# Reading the interface between a minibinder and a diguanylate cyclase

The starting design is a 67-residue minibinder that lays two helices against a bacterial diguanylate cyclase.

Target sequence, which may be a single domain: MAEDLQIVQGDKATQYQALIPQIKGLLEGEPDLVANLANVAAALKEQFGWFWVGFYLVKQDELVLGPFQGPVACTRIRKGRGVCGTSWAQATTLVVPDVEAFPGHIACSSLSKSEIVVPLIKDGIVAGVLDVDSELPDHFDTTDQQYLEEIVKLISL

Starting design: SHKETIERIKFHIEAYEKNFAVILQAFLNFAEENPDPEERRKDFEKFQKFDELSRENLLRMIAKDLQ

The predicted pose of the binder on its target:
């Protein structure tokens, strides 16, 4: 069991490829969802240093704030509203190069410039989303989508 | 490998297409509810900027994979 993450330099594909086996190790043998979400958020924050990375969980008719790294955030988001709510409603990853250009954007922080949201899906049902925000414009692309989708699939729901 | 490169390119294209469809639908939903022609035009300009950035990202990723 690794007690410390090994942070890797290089292009982002290399960084994801080195991080994923370490995330698998952190999740192995841990059945508690909250513990696992907290460790995934921490691992992503440590490797990539993003402004905000965390989870929202579907509780009845809302996304409710789960484990995260970064500044304080919105606590509840309605289905279909903002990037997170739209990702939930459509069960689709959204890569948002400019949050100000997203129809119906919910500004939980005025410092966020770009965002990626990845749904956590079990048996065709969205159980939550991974939300990542950057203070940089155009920070996320389909490489992030590919690997973040792989990472969320490692989480037992 | 050549097959792995082509599959990465296909993934990027499909991701772009899906993202485009979702965001366009979001714009259309807001346009349907917004009676102000000037605000609808401003929202469409935001969508055009969003798509321009996304397309540029797609082309950069394809170019990178072909190197």
């Amino acid at each position: 069991m690794a007690e410390d993450l090994q942070i890797v330099q290089g292009d982002k594909a290399t960084q994801y490829q080195a991080l994923i086996p370490q995330i698998k190790g952190l999740l192995e043998g841990e059945p508690d969802l909250v513990a696992n979400l907290a460790n995934v958020a921490a691992a992503l924050k440590e490797q990539f240093g993003w402004f905000w990375v965390g989870f929202y969980l579907v509780k009845q008719d809302e996304l409710v704030l789960g484990p995260f790294q970064g500044p304080v955030a919105c606590t509840r988001i309605r289905k279909g509203r903002g990037v997170c709510g739209t990702s939930w409603a459509q069960a689709t990853t959204l890569v948002v190069p400019d949050v100000e250009a997203f129809p119906g954007h919910i500004a939980c922080s005025s410092l966020s410039k770009s965002e990626i949201v990845v749904p956590l899906i079990k048996d065709g049902i969205v159980a939550g989303v991974l939300d990542v925000d950057s203070e940089l414009p155009d920070h996320f692309d389909t490489t992030d989508q590919q690997y973040l989708e792989e990472i969320v699939k490692l989480i037992s729901l | 490998s050549h097959k792995e490169t082509i599959e990465r390119i296909k993934f990027h294209i499909e991701a772009y297409e899906k993202n485009f469809a979702v965001i366009l639908q979001a714009f259309l939903n807001f346009a349907e509810e917004n009676p102000d022609p000037e605000e609808r035009r401003k929202d469409f300009e935001k969508f055009q900027k969003f798509d321009e950035l996304s397309r540029e990202n797609l082309l950069r990723m394809i170019a990178k994979d072909l190197q």

On binder helix 1, Phe11 rests against target Thr142, Gln145 and Gln146, Asn19 hydrogen-bonds to the backbone of target Val95, and Ile23 meets the target loop at Phe102 and Pro103. Helix 2 covers target Pro97 with Phe50 and Leu53, and reaches target Asp138 with Asn57 and Arg60.

All structures and binding effects here are computed, and none has been checked by experiment. Each mutant is made from and compared with the baseline, the best design up to that point.

## 1. Position 50

What happens with methionine in place of Phe50?

Prediction: The modelled interaction gets much weaker, so Phe50 stays. Its ring lies against target Val96, Pro97 and Ala101, whereas the mutant cannot be placed reliably on the target. A flexible chain probably cannot substitute for a broad, rigid ring on this nonpolar patch.

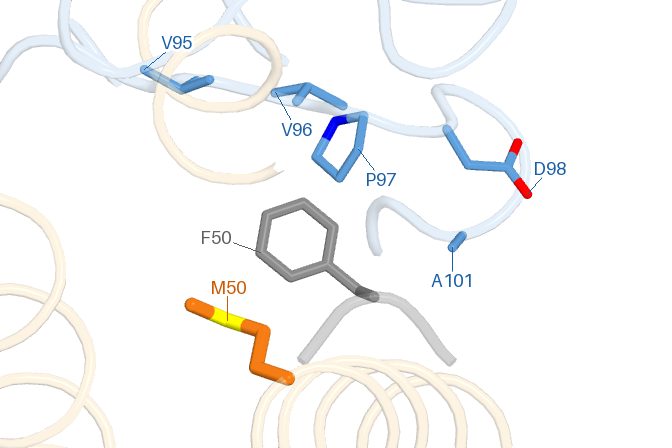
Methionine in place of Phe50, overlaid on the baseline pose near target Val96, Pro97 and Ala101, with the old side chain gray, the new one orange and target residues blue. Only one of the repeated predictions is pictured each time, with dashes for its possible hydrogen bonds; the text counts only contacts that most of the models share.

## 2. Position 64

Does asparagine in place of Lys64 matter?

Prediction: Computed binding goes up, and this mutant becomes the baseline. Neither side chain makes a lasting target contact from this spot on helix 2, and elsewhere binder Phe30 loses touch with target Pro103. The contacts do not explain the gain.

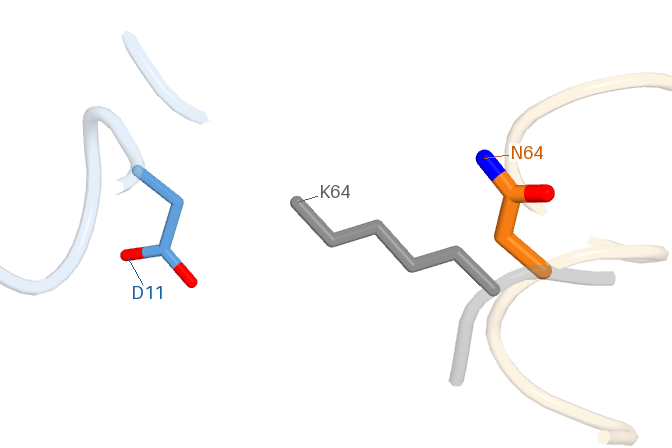
Asparagine in place of Lys64, shown with target Asp11.

## 3. Position 33

What about aspartate in place of Glu33?

Prediction: The replacement is predicted to be neutral, and the baseline keeps Glu33. Neither acid on helix 1 engages the target consistently, which may be why shortening the side chain while keeping its charge matters little.

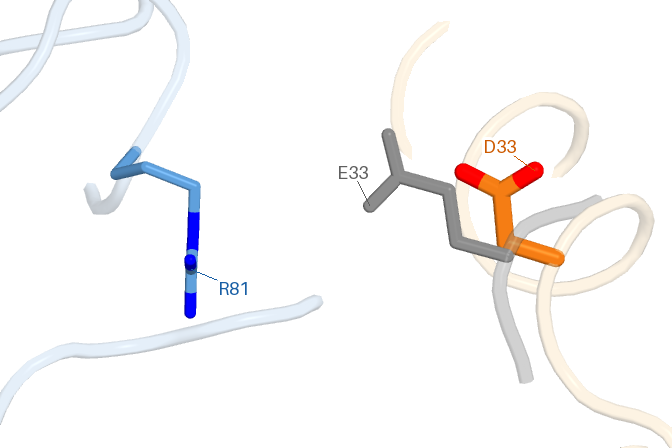
Aspartate in place of Glu33, shown with target Arg81.

## 4. Position 23

How does the design fare with glycine in place of Ile23?

Prediction: It comes out far ahead and becomes the baseline. Isoleucine presses against target Phe102 and Pro103, which glycine only grazes. Binder Ala26 now reaches target Phe102, although binder His12 loses its packing against target Thr142. Glycine usually costs a helix stability, but removing bulk here may let helix 1 settle better against the loop.

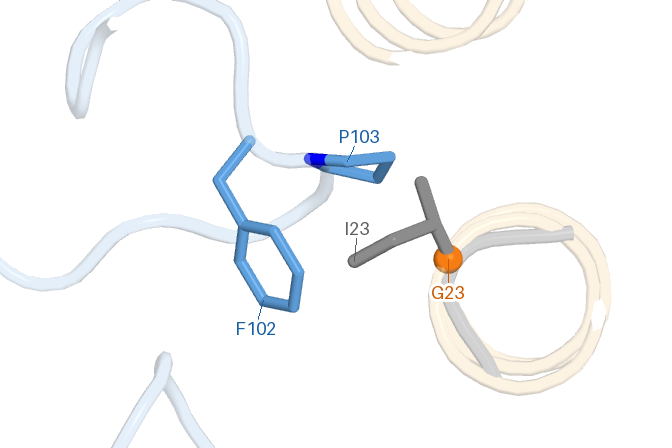
Glycine in place of Ile23, beside target Phe102 and Pro103.

## 5. Positions 11 and 54

What follows from glutamine in place of Phe11, together with alanine in place of Ser54?

Prediction: Computed binding goes down sharply, and neither replacement is kept. Phe11 covers target Thr142, Gln145 and Gln146, while Ser54 on helix 2 only brushes target Val95 and Pro97. The mutant has no dependable bound arrangement. Losing the ring is the likelier cause, but the two effects cannot be separated.

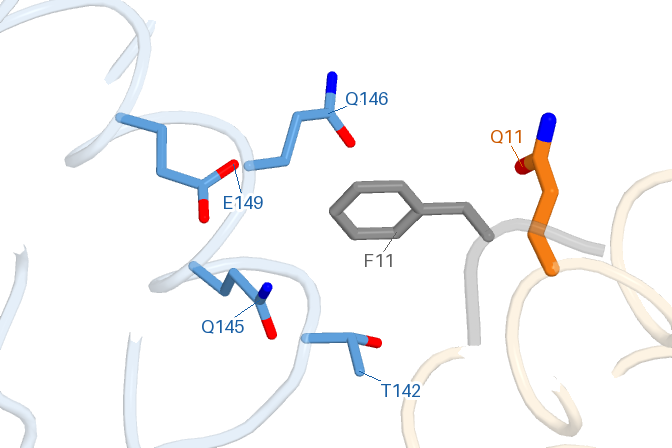
Glutamine in place of Phe11, with target Thr142, Gln145, Gln146 and Glu149.

## 6. Positions 27 and 53

What do you expect from tyrosine in place of Phe27 and phenylalanine in place of Leu53?

Prediction: The pair is predicted to be strongly deleterious, and the baseline stands. On helix 1, Tyr27 rests on target Pro103 as Phe27 does. Phe53 keeps leucine's contact with target Pro97 and adds Asp98, while binder His12 and Ala15 gain packing against target Thr142. The extra contacts do not explain the loss, though either larger side chain might fit less comfortably.

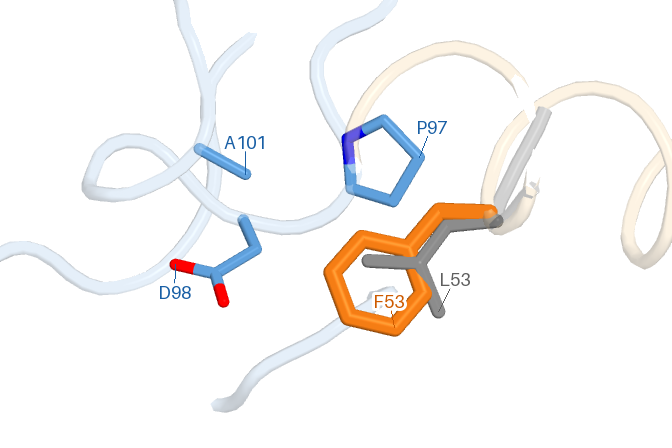
Phenylalanine in place of Leu53, near target Pro97, Asp98 and Ala101.

## 7. Position 26

What does tyrosine in place of Ala26 do?

Prediction: The mutant comes out far behind, so Ala26 remains. Alanine touches target Phe102; tyrosine also reaches Pro103 and Gly104 and hydrogen-bonds to the backbone of target Gly82. However, binder Lys18 and Val22 lose target Thr92, and binder Asp43 loses target Pro103. The large ring seems to win local contacts by levering other parts of the binder away.

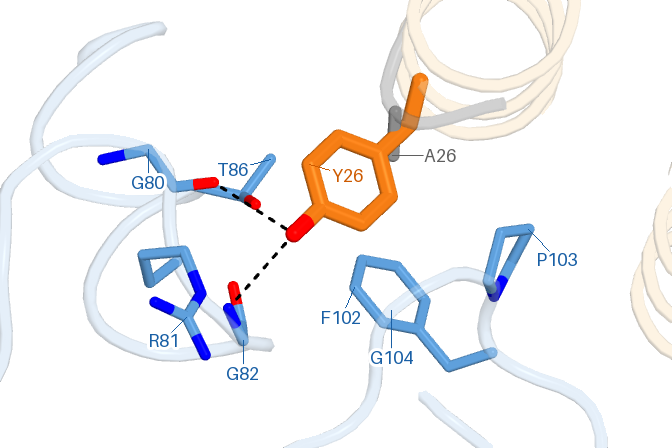
Tyrosine in place of Ala26, among target Gly82, Phe102, Pro103 and Gly104.

## 8. Positions 11 and 43

How about tyrosine in place of Phe11, with lysine in place of Asp43?

Prediction: The modelled interaction gets far weaker, and both are dropped. Each retains the old packing and adds a hydrogen bond to the target backbone, Tyr11 at Gln146 and Lys43, on helix 2, at Pro103. Binder Leu53 gains target Asp98, but binder Lys18 and Val22 lose target Thr92. The new bonds may come with a shift in seating, which cannot be assigned to either replacement alone.

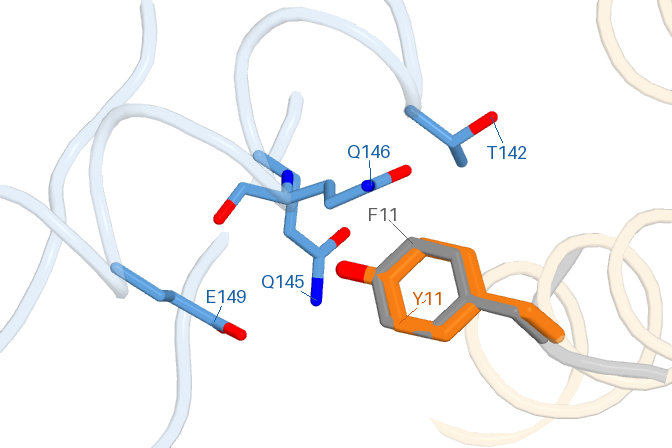
Tyrosine in place of Phe11, near target Thr142, Gln145 and Gln146.

## 9. Position 27

Does glutamine in place of Phe27 make a difference?

Prediction: Computed binding goes down, and Phe27 is retained. Both side chains lie against target Pro103. Aromatic faces pair well with proline rings, so a polar amide probably makes a poorer version of the same contact.

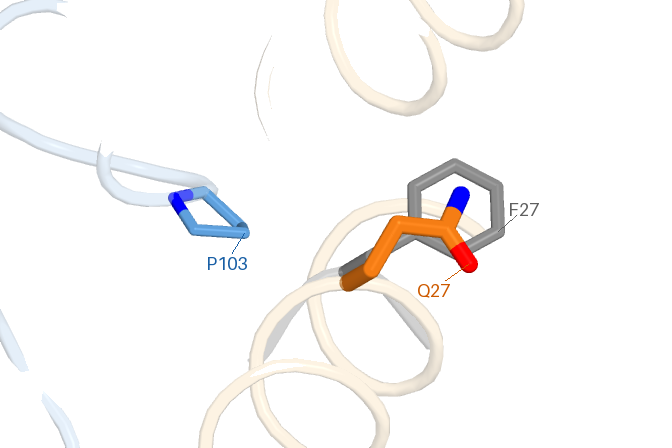
Glutamine in place of Phe27, beside target Pro103.

## 10. Position 53

What changes with isoleucine in place of Leu53?

Prediction: This replacement is predicted to be highly deleterious, so leucine stays. Both isomers contact target Pro97, but the mutant loses the salt bridge from binder Arg60 to target Asp138. Isoleucine branches closer to the backbone, which may alter how helix 2 lies and disturb that pair two turns away.

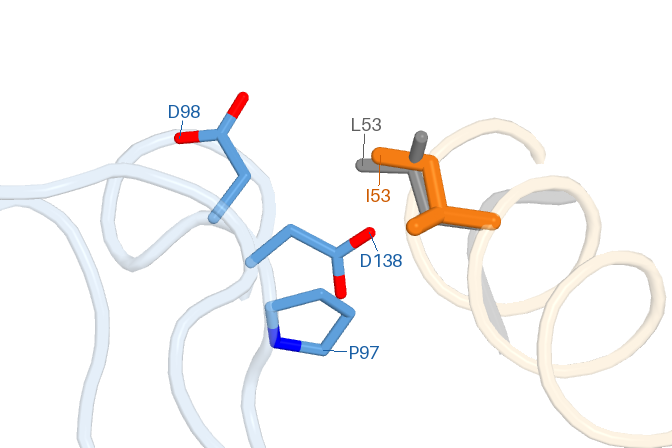
Isoleucine in place of Leu53, with target Pro97, Asp98 and Asp138.

## 11. Position 27

Where does tryptophan in place of Phe27 leave the design?

Prediction: It comes out about level, and the baseline is unchanged. Tryptophan sits on target Pro103 just as phenylalanine does. Set beside the glutamine mutant, this suggests that an aromatic face matters more here than its exact size.

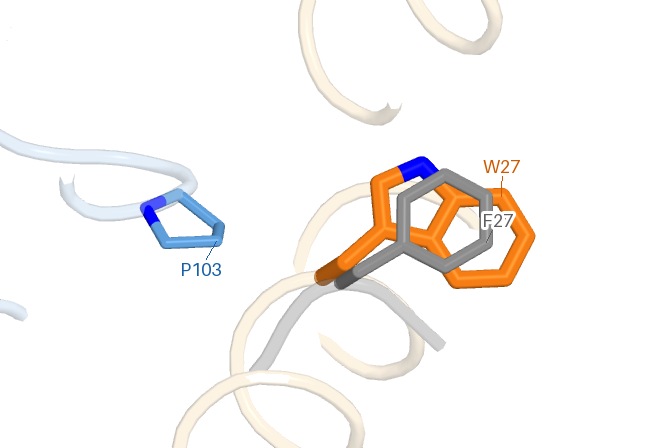
Tryptophan in place of Phe27, beside target Pro103.

## 12. Position 26

And what of tryptophan in place of Ala26?

Prediction: Computed binding falls steeply, and alanine is kept. Tryptophan trades alanine's contact with target Phe102 for Gly80, Arg81, Thr86, Pro103 and Gly104, including a hydrogen bond to the Pro103 backbone. Binder His12 and Phe30 gain contacts too, yet binder Lys18 and Val22 leave target Thr92, and binder Phe27 leaves target Pro103. As with tyrosine, bulk here appears to unseat helix 1.

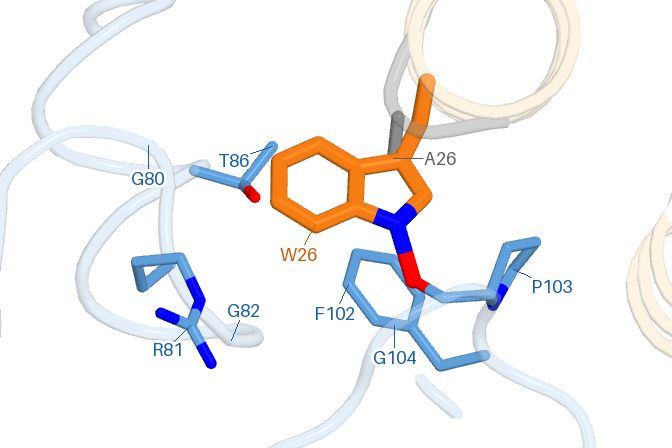
Tryptophan in place of Ala26, among target Gly80, Arg81, Thr86, Pro103 and Gly104.

## 13. Positions 11 and 60

What is the effect of threonine in place of Phe11, plus lysine in place of Arg60?

Prediction: The mutant finishes far behind the baseline and is set aside. Thr11 holds none of the ring's contacts with target Thr142, Gln145 and Gln146. Lys60 preserves the salt bridge to target Asp138, and binder Leu53 gains target Asp98. Suspicion falls on position 11, although neither replacement is tested alone.

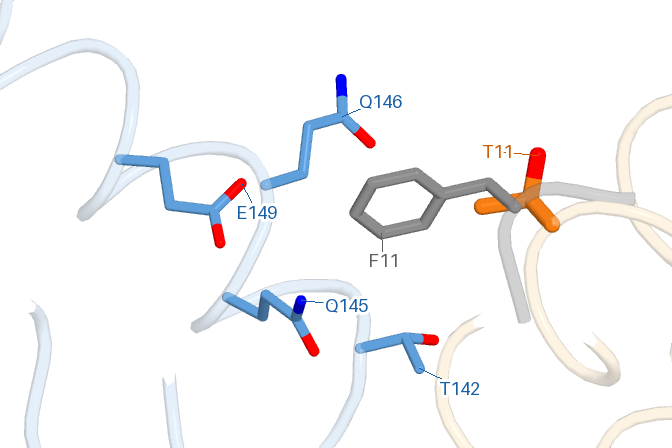
Threonine in place of Phe11, with target Thr142, Gln145 and Gln146.

## 14. Positions 15 and 64

What results from serine in place of Ala15 and lysine in place of Asn64?

Prediction: The modelled interaction gets stronger, and both enter the baseline. Ala15 on helix 1 scarcely reaches target Thr142 and Gln145, whereas serine hydrogen-bonds to Gln145. Position 64, lysine once more, still has no stable partner. The small hydroxyl's new bond is a plausible source of the gain, but the result belongs to the pair.

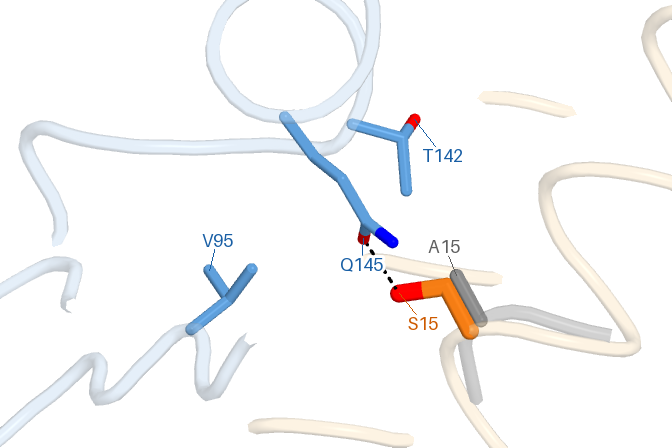
Serine in place of Ala15, near target Val95, Thr142 and Gln145.

## 15. Position 61

How does arginine in place of Met61 compare?

Prediction: It is predicted to be deleterious, so Met61 stays on helix 2. Both residues lie against target Asp141, and arginine adds a salt bridge to it. The contacts alone do not account for the loss; perhaps the bridge fails to repay the cost of stripping water from the charges.

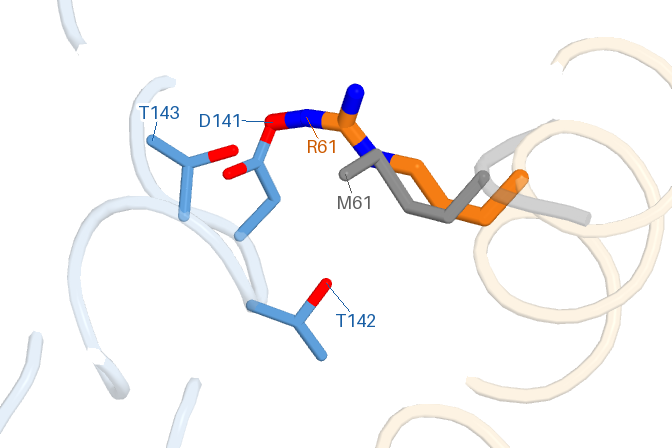
Arginine in place of Met61, near target Asp141, Thr142 and Thr143.

## 16. Position 22

What happens with alanine in place of Val22?

Prediction: The replacement is predicted to be beneficial and joins the baseline. Valine contacts target Gln90, Thr92 and Leu94. Alanine keeps Gln90 and Leu94, and binder Gln25 now meets target Gln90 as well. A smaller side chain may let this stretch of helix 1 approach more closely.

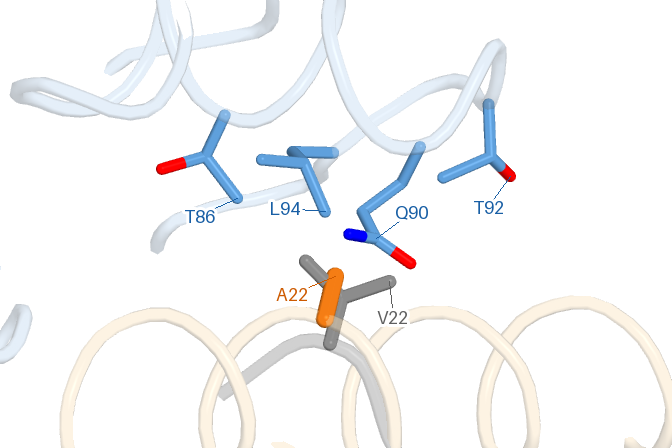
Alanine in place of Val22, near target Gln90, Thr92 and Leu94.

## What this target wants from a binder

The best design overall: SHKETIERIKFHIESYEKNFAAGLQAFLNFAEENPDPEERRKDFEKFQKFDELSRENLLRMIAKDLQ

It comes out far ahead of the start in the prediction, with a confidently modelled interface. It carries serine in place of Ala15, alanine in place of Val22 and glycine in place of Ile23.

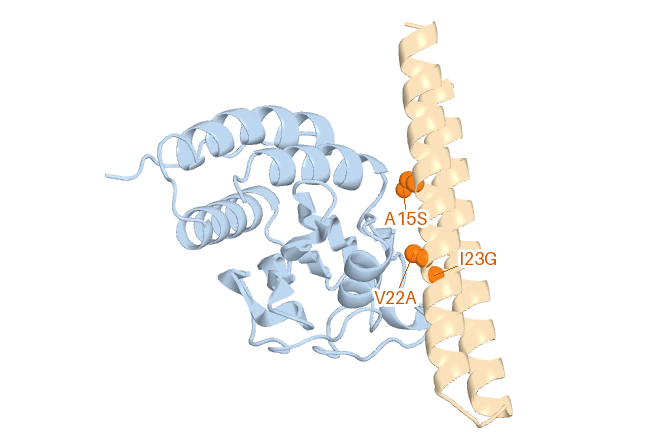
The whole final complex, with the target pale blue, the binder pale orange and the side chains that differ from the start as orange spheres.

The predictions favor small residues where the middle of binder helix 1 meets the target: alanine at 22 and 26, and glycine at 23. Around them they favor aromatic rings, with Phe50 over target Val96, Pro97, Ala101 and Phe102, and phenylalanine or tryptophan at 27 against target Pro103. Binder Phe11 also appears important, though its replacements all come paired with others. Beside target Pro97, leucine is preferred at binder position 53.

The favored design supports this packing with polar contacts. Binder His12, Ser15 and Asn19 hydrogen-bond to target Thr142, Gln145 and the Val95 backbone, respectively, while binder Asn57 and Arg60 hold target Asp138.

In the binder, the predictions argue against large rings at 26, glutamine at 27, methionine at 50, isoleucine at 53 and arginine at 61. Several mutants add a hydrogen bond or salt bridge and still lose computed binding, so each new contact is best judged by how the rest of the interface sits around it.